The target is the mitochondrial inner membrane protease ATP23 from Fungi, shown here in a sequence that may be only one domain of it: MSDTNGQVTTTPASVPSVQEELTPEKKASLCAKCDEHKKWMMEYSPSVRFMFEQIKQAGGYVSPNKIKCEICPDPKLGGFHPELGIQLCANYIPDKWVLNDTLSHELVHWYDNTRFKVDWMNLRHHACSEIRAASLSGECAIMTEFWRNSGMMRIAKGHQVCVKRRAALSVVGHPKCRDMDHANQIVDEVFRSCFNDTRPFEMIYR
The binder is a nanobody, numbered like the target sequentially along the chain shown, and it starts as: QVQLVESGGGLVQVGGSLRLSCVVSGSVSEILSMGWYRQAPGKRREMVADIHRSGKADYAGSVKGRFTISRDNAKKTSYLQMNNVKPEDTGVYYCRLLSFNEYWGQGTQVTVSS

This is the structural model for those sequences.
């Protein structure tokens, strides 16, 4: 069974809800809402607009028609593919804030693919982009980790734990990855260099 | 709601020809590639042929020169032309569509008889 390279991690770290059978009307409504939020993010989201500009400066271009809102058969928030663009999973994205984080995450993959010679079949390249995407997208922001970790704090350590966990969850789905222990080994191996590579951002709070 | 429907399988004599078709129904935003895989009893499913959206085709070594994959983008259909078939070509042939997600057909039986 082959997997799509460059996918973001599965649904949020909490247990995914049981997938219900969706009527065609509900599917259309979810996609329409996703499209509305996508359009708003492209016009007004500082993080999304920044990433569009940075990808352009790196010699790429994010065509709006390459960011697709779809109903996804498997639990995930979205994905990136070098030839297809960005997928946003309308049936798994619960609100506009998660959409913003998801789109920002996938745009980091787009930036990496544009700026570097990424081999998405290379586990270390995949893991590196996942570490960067999880770190730079806001999905592992300190306040989010503080809340999830019961409010008792190791704030900086919580961010890195979140980033490592999300990267490993993505890497374990890679066709060349054997199991979770292998995923964790690969992530740990490249973590320091990839986590400290904050391009295109000059400084982020971690 | 993406479905792949294979057709054209059946019994064929050694050295004969057969044409498999796979029609995609439902909404899929982008098709990266379409392909054909096969599985003989007791063996792993193996790639037979794959055709990329650019038109580039790849084949398993065992079928090169005998099989030809093609696609009709307007009809959302892929074809596998099987010529000069051999007994080892016997198996269930599955259509594969690769997009952001991977989709498989139910399979169609091809049996090569002497």
No binding was measured for anything below; the structures and the outcomes alike are computed predictions.

Trial 1 makes a single swap in CDR2, H to Y at position 52. The variant is expected to be a much weaker binder than the starting design, which stays the running best. In that design, the binder's H52 hydrogen-bonds to the target's E83. With Y52 the prediction settles on no reliable placement, so there are no new contacts to compare. Tyrosine can also hydrogen-bond, so its greater size may be the problem.

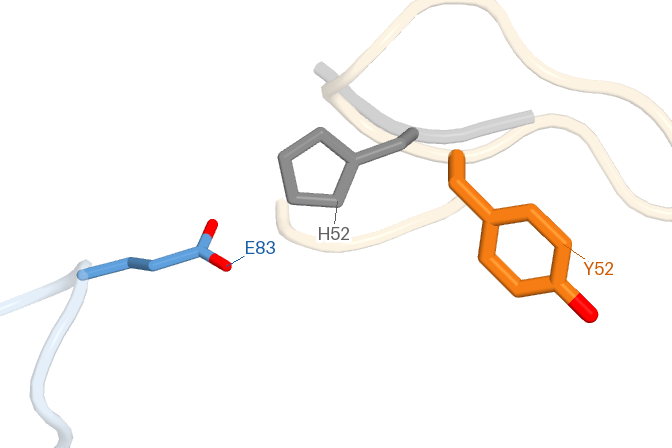
The H to Y swap at binder position 52 beside target residue E83, with the old side chain gray, the new one orange and the target blue. Only one of the repeated predictions is pictured each time, with dashes for its possible hydrogen bonds; the discussion ignores those that don't recur across predictions.

Trial 2 combines S to N at position 29 in CDR1, R to F at position 53 in CDR2 and R to N at position 96 in CDR3. Predicted binding is much weaker, and the running best is unchanged. Before the swaps, the binder's S29 packs against the target's K68 and hydrogen-bonds to E70, R53 sits near the like-charged K66, and R96 only grazes S2. No trustworthy pose emerges for the triple variant. Easing the crowding of charge at K66 might have been expected to help, so the contacts leave this result unexplained, and the three swaps cannot be told apart.

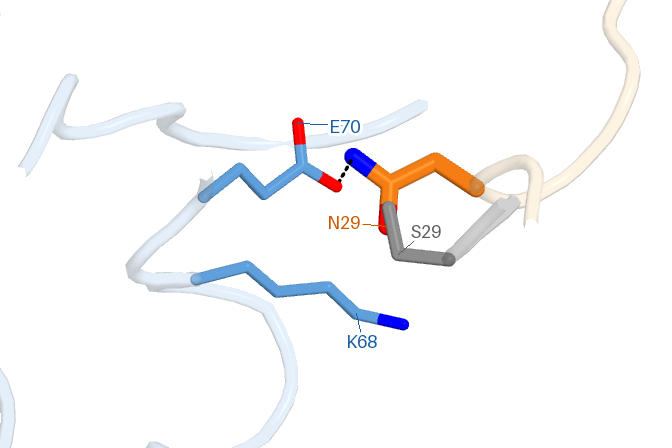
The S to N swap at binder position 29, near target residues K68 and E70.

Trial 3 changes one CDR3 residue, S to L at position 99. The result is expected to be a much weaker binder, so the swap is not kept. S99 makes only light contact with the target's L84, and the leucine variant has no dependable pose. A nonpolar side chain near a leucine sounds favorable, but this one is much larger than serine, and crowding is a plausible reason for the loss.

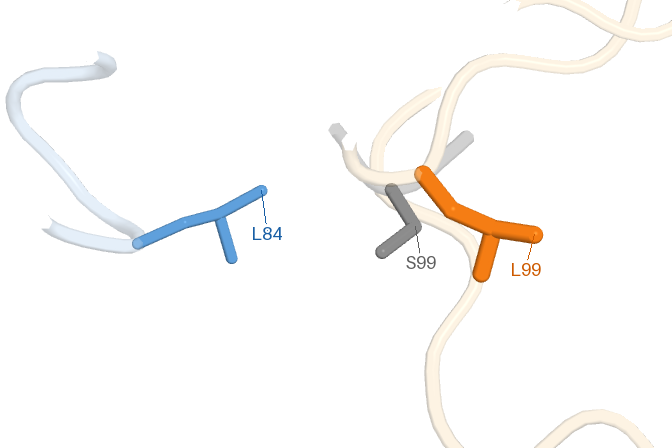
The S to L swap at binder position 99, next to target residue L84.

Trial 4 joins L to A at position 32 in CDR1 with H to Y at position 52 and A to L at position 57, both in CDR2. Again the modelled outcome is much weaker binding, and the running best stands. The binder's L32 packs against the target's H81, E83 and L84, H52 bonds to E83, and A57 has no lasting contact. The variant's placement is too uncertain to read. Alanine offers less nonpolar surface than leucine, which may contribute, but H52Y alone was already predicted to do great harm.

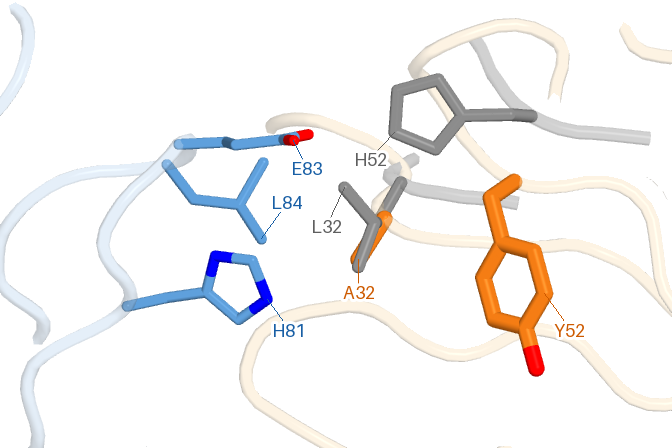
The L to A swap at binder position 32 and the H to Y swap at position 52, near target residues H81, E83 and L84.

Trial 5 keeps H52 and tries L to A at position 32 with two CDR3 swaps, L to I at position 98 and S to D at position 99. This variant, too, is predicted to bind much more weakly and is set aside. L32 has the packing just described, L98 has no steady partner, and S99 lightly meets the target's L84. No pose can be relied on here. Shortening L32 and placing a negative charge near a nonpolar leucine are both possible causes, but nothing separates them.

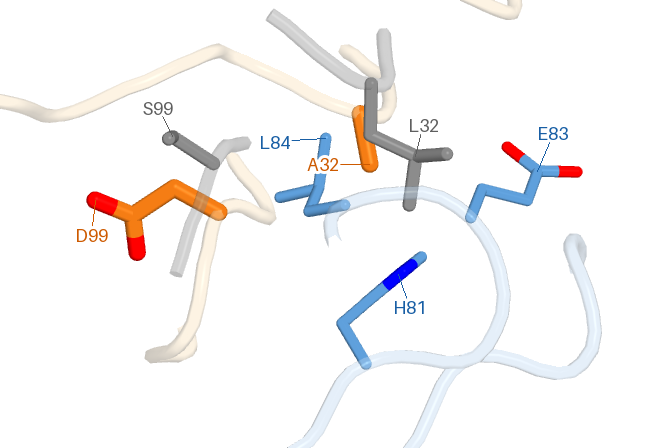
The L to A swap at binder position 32 and the S to D swap at position 99, near target residues H81, E83 and L84.

Trial 6 rewrites more of CDR3: L to F at position 98, N to S at position 101 and E to Y at position 102. It is expected to be a stronger binder and becomes the running best. F98 now packs on the target's H81, where L98 had no steady contact. N101 packed on P73 and hydrogen-bonded to K76; S101 hydrogen-bonds to both D74 and K76. E102 merely skimmed M1 and S2, whereas Y102 packs on P175. The whole pose shifts, with the binder's V2 reaching P73 and F100 adding G79 and F80, while S29 gives up its packing on K68. The added aromatic surface probably helps, though the three swaps share the credit.

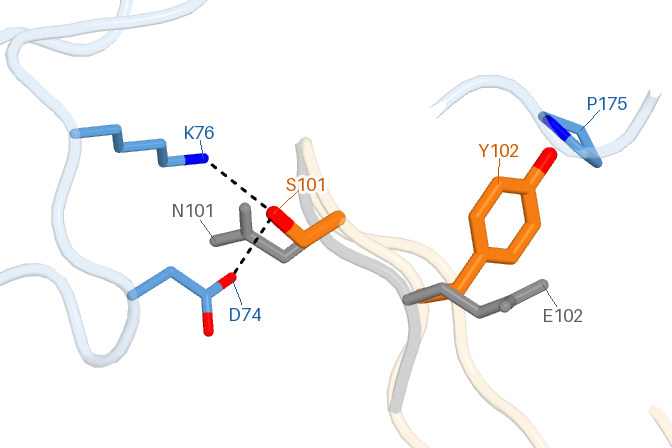
The N to S swap at binder position 101 and the E to Y swap at position 102, near target residues D74, K76 and P175, with the old binder laid onto the new pose.

Trial 7 starts from that design and pairs H to Y at position 52 with S to N at position 101. Predicted binding is much weaker, and the running best does not change. H52 still bonds to the target's E83 and S101 to D74 and K76, but the variant yields no pose worth interpreting. The tyrosine was costly alone in the starting design, so this pair says little about the asparagine.

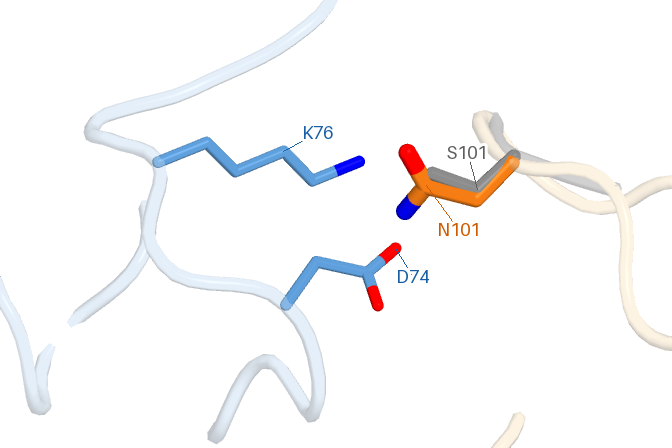
The S to N swap at binder position 101, near target residues D74 and K76, with the variant laid onto the earlier pose.

Trial 8 tests F to I at position 98 together with S to N at position 101. The pair is expected to be a weaker binder, by a plain margin rather than a large one, and is not carried forward. I98 loses the packing on the target's H81, N101 keeps its hydrogen bond to D74 but not the one to K76, and the binder's Y103 no longer packs on P73 as the pose shifts. Isoleucine is nonpolar but not aromatic, which may be why it does not replace phenylalanine beside a histidine.

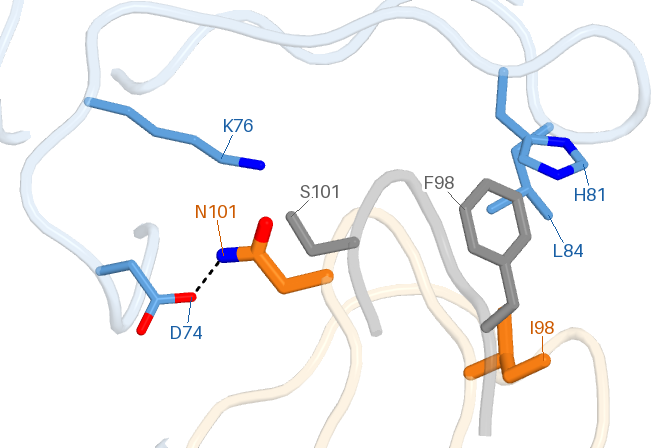
The S to N swap at binder position 101 and the F to I swap at position 98, near target residues D74, K76, H81 and L84.

Trial 9 combines S to A at position 27 and L to F at position 32, both in CDR1, with Y to D at position 102 in CDR3. The combination is predicted to be a much weaker binder, leaving the running best in place. S27 only brushes the target's K27, I71 and P73, while L32 packs on H81, E83 and L84, and Y102 on P175. The new pose is too unsure to compare. Aspartate puts a charge where an aromatic ring met a proline, a likely weakness, but the other two swaps may matter as well.

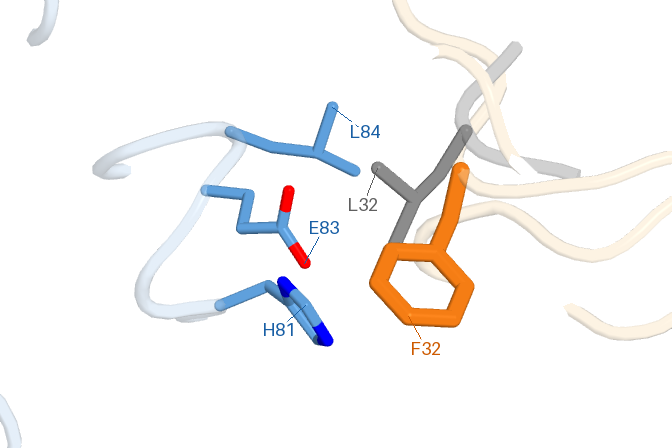
The L to F swap at binder position 32, near target residues H81, E83 and L84, with the variant laid onto the earlier pose.

Trial 10 makes two small swaps, S to T at position 27 and Y to F at position 103. Predicted binding is stronger, and the pair enters the running best. T27 still grazes the target's K27 and P73. F103 keeps the packing of Y103 on P73 and D74 but gives up a hydrogen bond to D74, and the binder's R53 no longer sits close to the like-charged K66. The ring's packing may therefore matter more than its hydroxyl, although threonine's share is unknown.

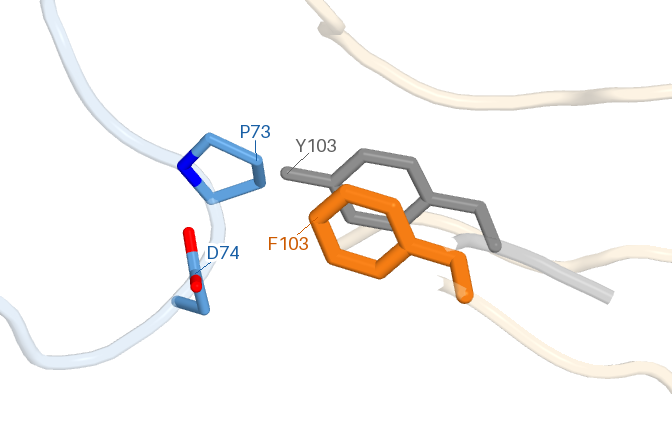
The Y to F swap at binder position 103, near target residues P73 and D74.

Trial 11 is a single swap in the middle of CDR3, F to G at position 100. The variant is expected to be a much weaker binder, and the running best holds. F100 packs across the target's G79, F80, L84, G85, I86 and Q87, the broadest contact of any binder residue. Glycine has no side chain to cover that surface, which probably explains why no credible pose remains.

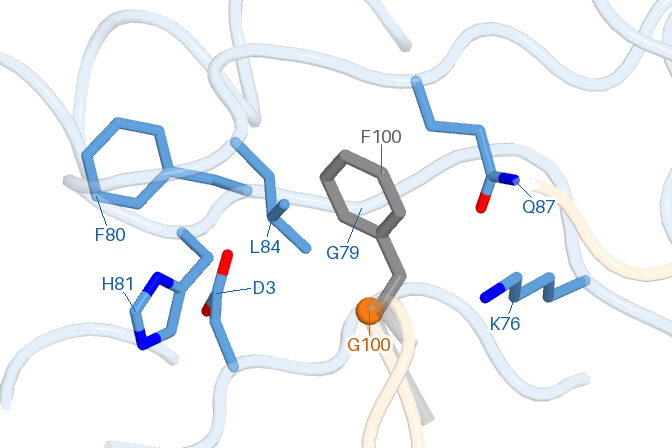
The F to G swap at binder position 100, near target residues D3, K76, G79, F80, H81, L84 and Q87, with the variant laid onto the earlier pose.

Trial 12 takes S to N at position 101 on its own. Predicted binding is much weaker, so serine stays. N101 packs on the target's P73 and bonds to K76, as the asparagine did in the starting design, but loses D74. The pose shifts too: the binder's V2 leaves P73, F100 leaves F80, and R53 returns to the neighborhood of K66. Asparagine is also polar, so serine's smaller size may be what suits this spot.

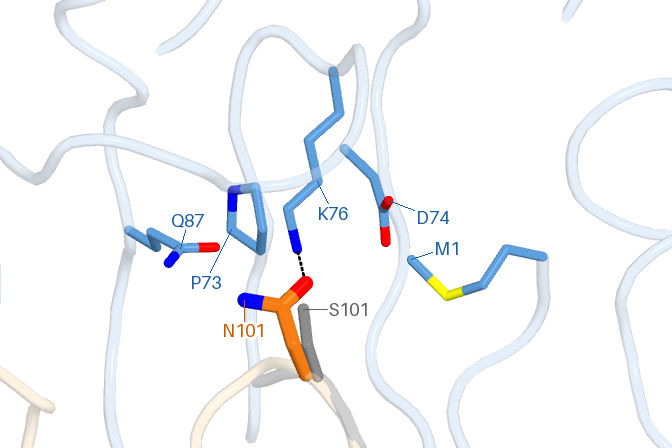
The S to N swap at binder position 101, near target residues M1, P73, D74, K76 and Q87, with the old binder laid onto the new pose.

Trial 13 groups T to S at position 27, F to I at position 98 and Y to E at position 102. The variant is modelled as a much weaker binder and goes no further. S27 has no steady contact, I98 trades the target's H81 for a light touch on N5, and E102 leaves P175 to skim S2 and T4. In the shifted pose, V2 loses P73 and F100 loses G79, though S29 regains K68. Exchanging an aromatic side chain for a charged one at position 102 probably costs packing, but the swaps are not separated.

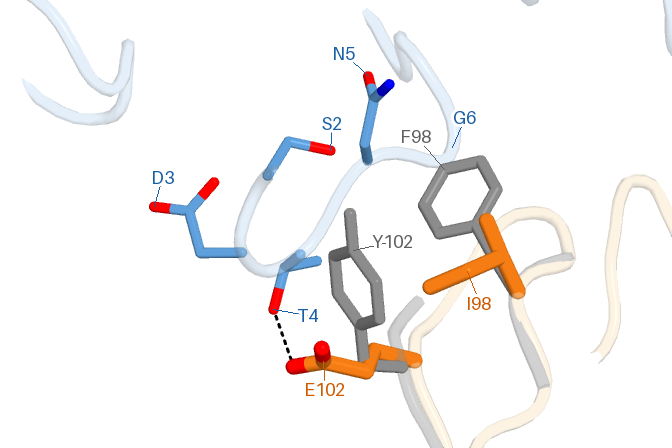
The Y to E swap at binder position 102 and the F to I swap at position 98, near target residues S2, D3, T4, N5 and G6, with the old binder laid onto the new pose.

Trial 14 brings together H to Y at position 52, F to L at position 98 and S to N at position 101. It is expected to bind much more weakly, and the running best remains. Here H52 both bonds to and packs on the target's E83, F98 packs on H81, and S101 bonds to D74 and K76. The variant has no reliable pose to set against these. H52Y and S101N were each predicted to be very harmful alone, so the effect of leucine stays hidden.

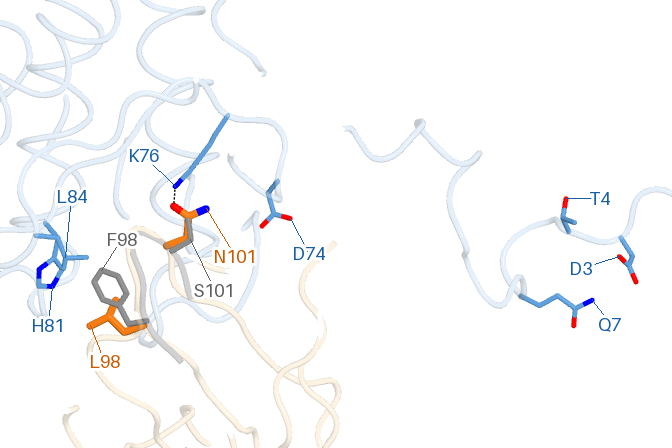
The S to N swap at binder position 101 and the F to L swap at position 98, near target residues D3, T4, Q7, D74, K76, H81 and L84.

Trial 15 returns to a single swap, R to I at position 96, at the start of CDR3. The variant is predicted to be a stronger binder and becomes the running best. R96 had no steady contact, while I96 packs on the target's P175. The pose shifts so that the binder's Y37 and W104 also pack on P175, and Y102 adds H174. A nonpolar side chain probably suits this proline better than a charged one.

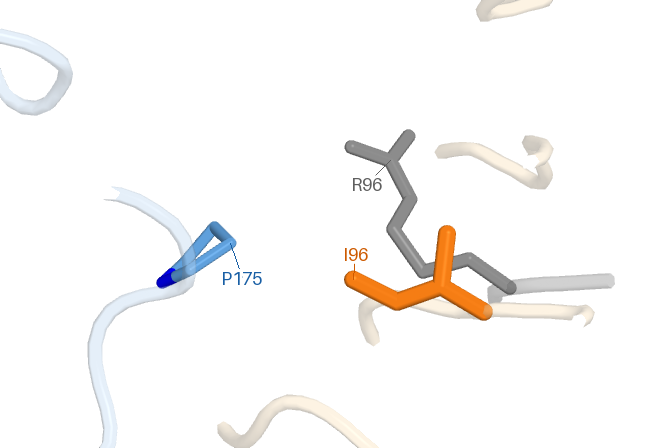
The R to I swap at binder position 96, near target residue P175.

Trial 16 alters all three loops, with S to G at position 29, R to H at position 53 and F to L at position 103. Predicted binding is weaker, though not drastically, and the running best is kept. G29 only grazes the target's E70, where S29 formed a hydrogen bond, and H53 loses the bond R53 made to the backbone of E83. L103 still packs on P73 and D74. Elsewhere, the salt bridge from the binder's E30 to K68 and the packing of I96 on P175 disappear, while T27 gains a bond to the target's K27. Lost polar contacts are the likelier cause, but no one swap can be blamed.

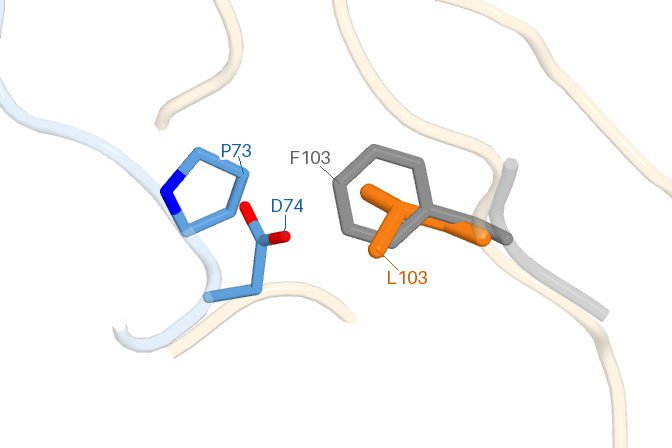
The F to L swap at binder position 103, near target residues P73 and D74.

Trial 17 combines I to R at position 96, F to L at position 98 and S to N at position 101. The result is expected to be a much weaker binder, and it is not adopted. R96 and L98 have no steady contacts, so the packing on the target's P175 and H81 is gone. N101 keeps its bonds to D74 and K76, so their loss cannot be the cause here. The binder's Y37 also leaves P175, and Y102 leaves H174. Putting a charge back in a nonpolar contact is a reasonable part of the explanation.

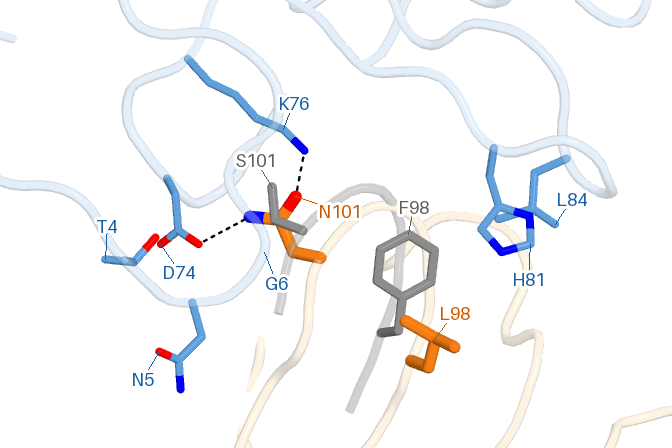
The S to N swap at binder position 101 and the F to L swap at position 98, near target residues T4, N5, G6, D74, K76, H81 and L84.

The best design overall is the one reached in trial 15. It differs from the start by S27T, R96I, L98F, N101S, E102Y and Y103F, and is predicted to be a much stronger binder than the starting design: QVQLVESGGGLVQVGGSLRLSCVVSGTVSEILSMGWYRQAPGKRREMVADIHRSGKADYAGSVKGRFTISRDNAKKTSYLQMNNVKPEDTGVYYCILFSFSYFWGQGTQVTVSS

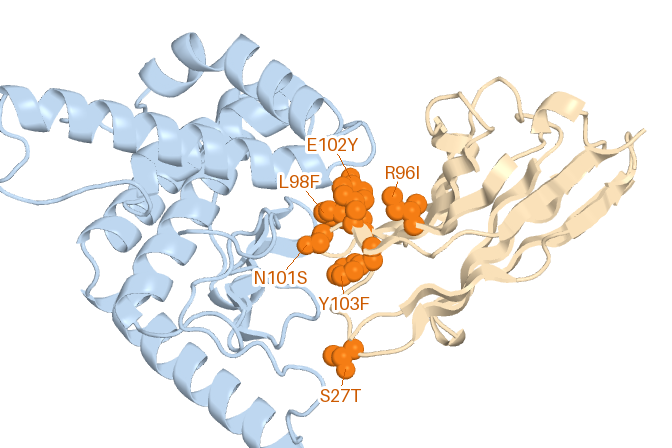
The whole final complex, with the target pale blue, the binder pale orange and the side chains that differ from the start shown as orange spheres.

For this target, the predictions favor a CDR3 that is largely nonpolar and aromatic. Position 100 has the clearest need, a large aromatic side chain over the target's G79, F80 and L84 to Q87; glycine there is predicted to be ruinous. Position 96 favors a nonpolar side chain against P175 over arginine. Aromatic residues also appear to suit position 98, beside H81, and position 102, beside H174 and P175, but those swaps were always tested in company. Phenylalanine at 103 packs on P73 and D74 and came in with a favorable pair, so its own share is unsettled.

Between these residues, position 101 favors a small polar serine near D74 and K76, and asparagine alone is predicted to be much worse. In CDR2, H52 is best left facing E83, since tyrosine fares badly even alone, while R53 may help by bonding to that residue's backbone. In CDR1, L32 offers nonpolar packing on H81, E83 and L84, S29 bonds to E70, and E30 pairs its negative charge with K68; the evidence for keeping these is suggestive, as none was changed alone. What to avoid is bulk at position 99, where leucine alone is predicted to be very costly, and, more tentatively, charge at 96 or 102, where the binder meets P175.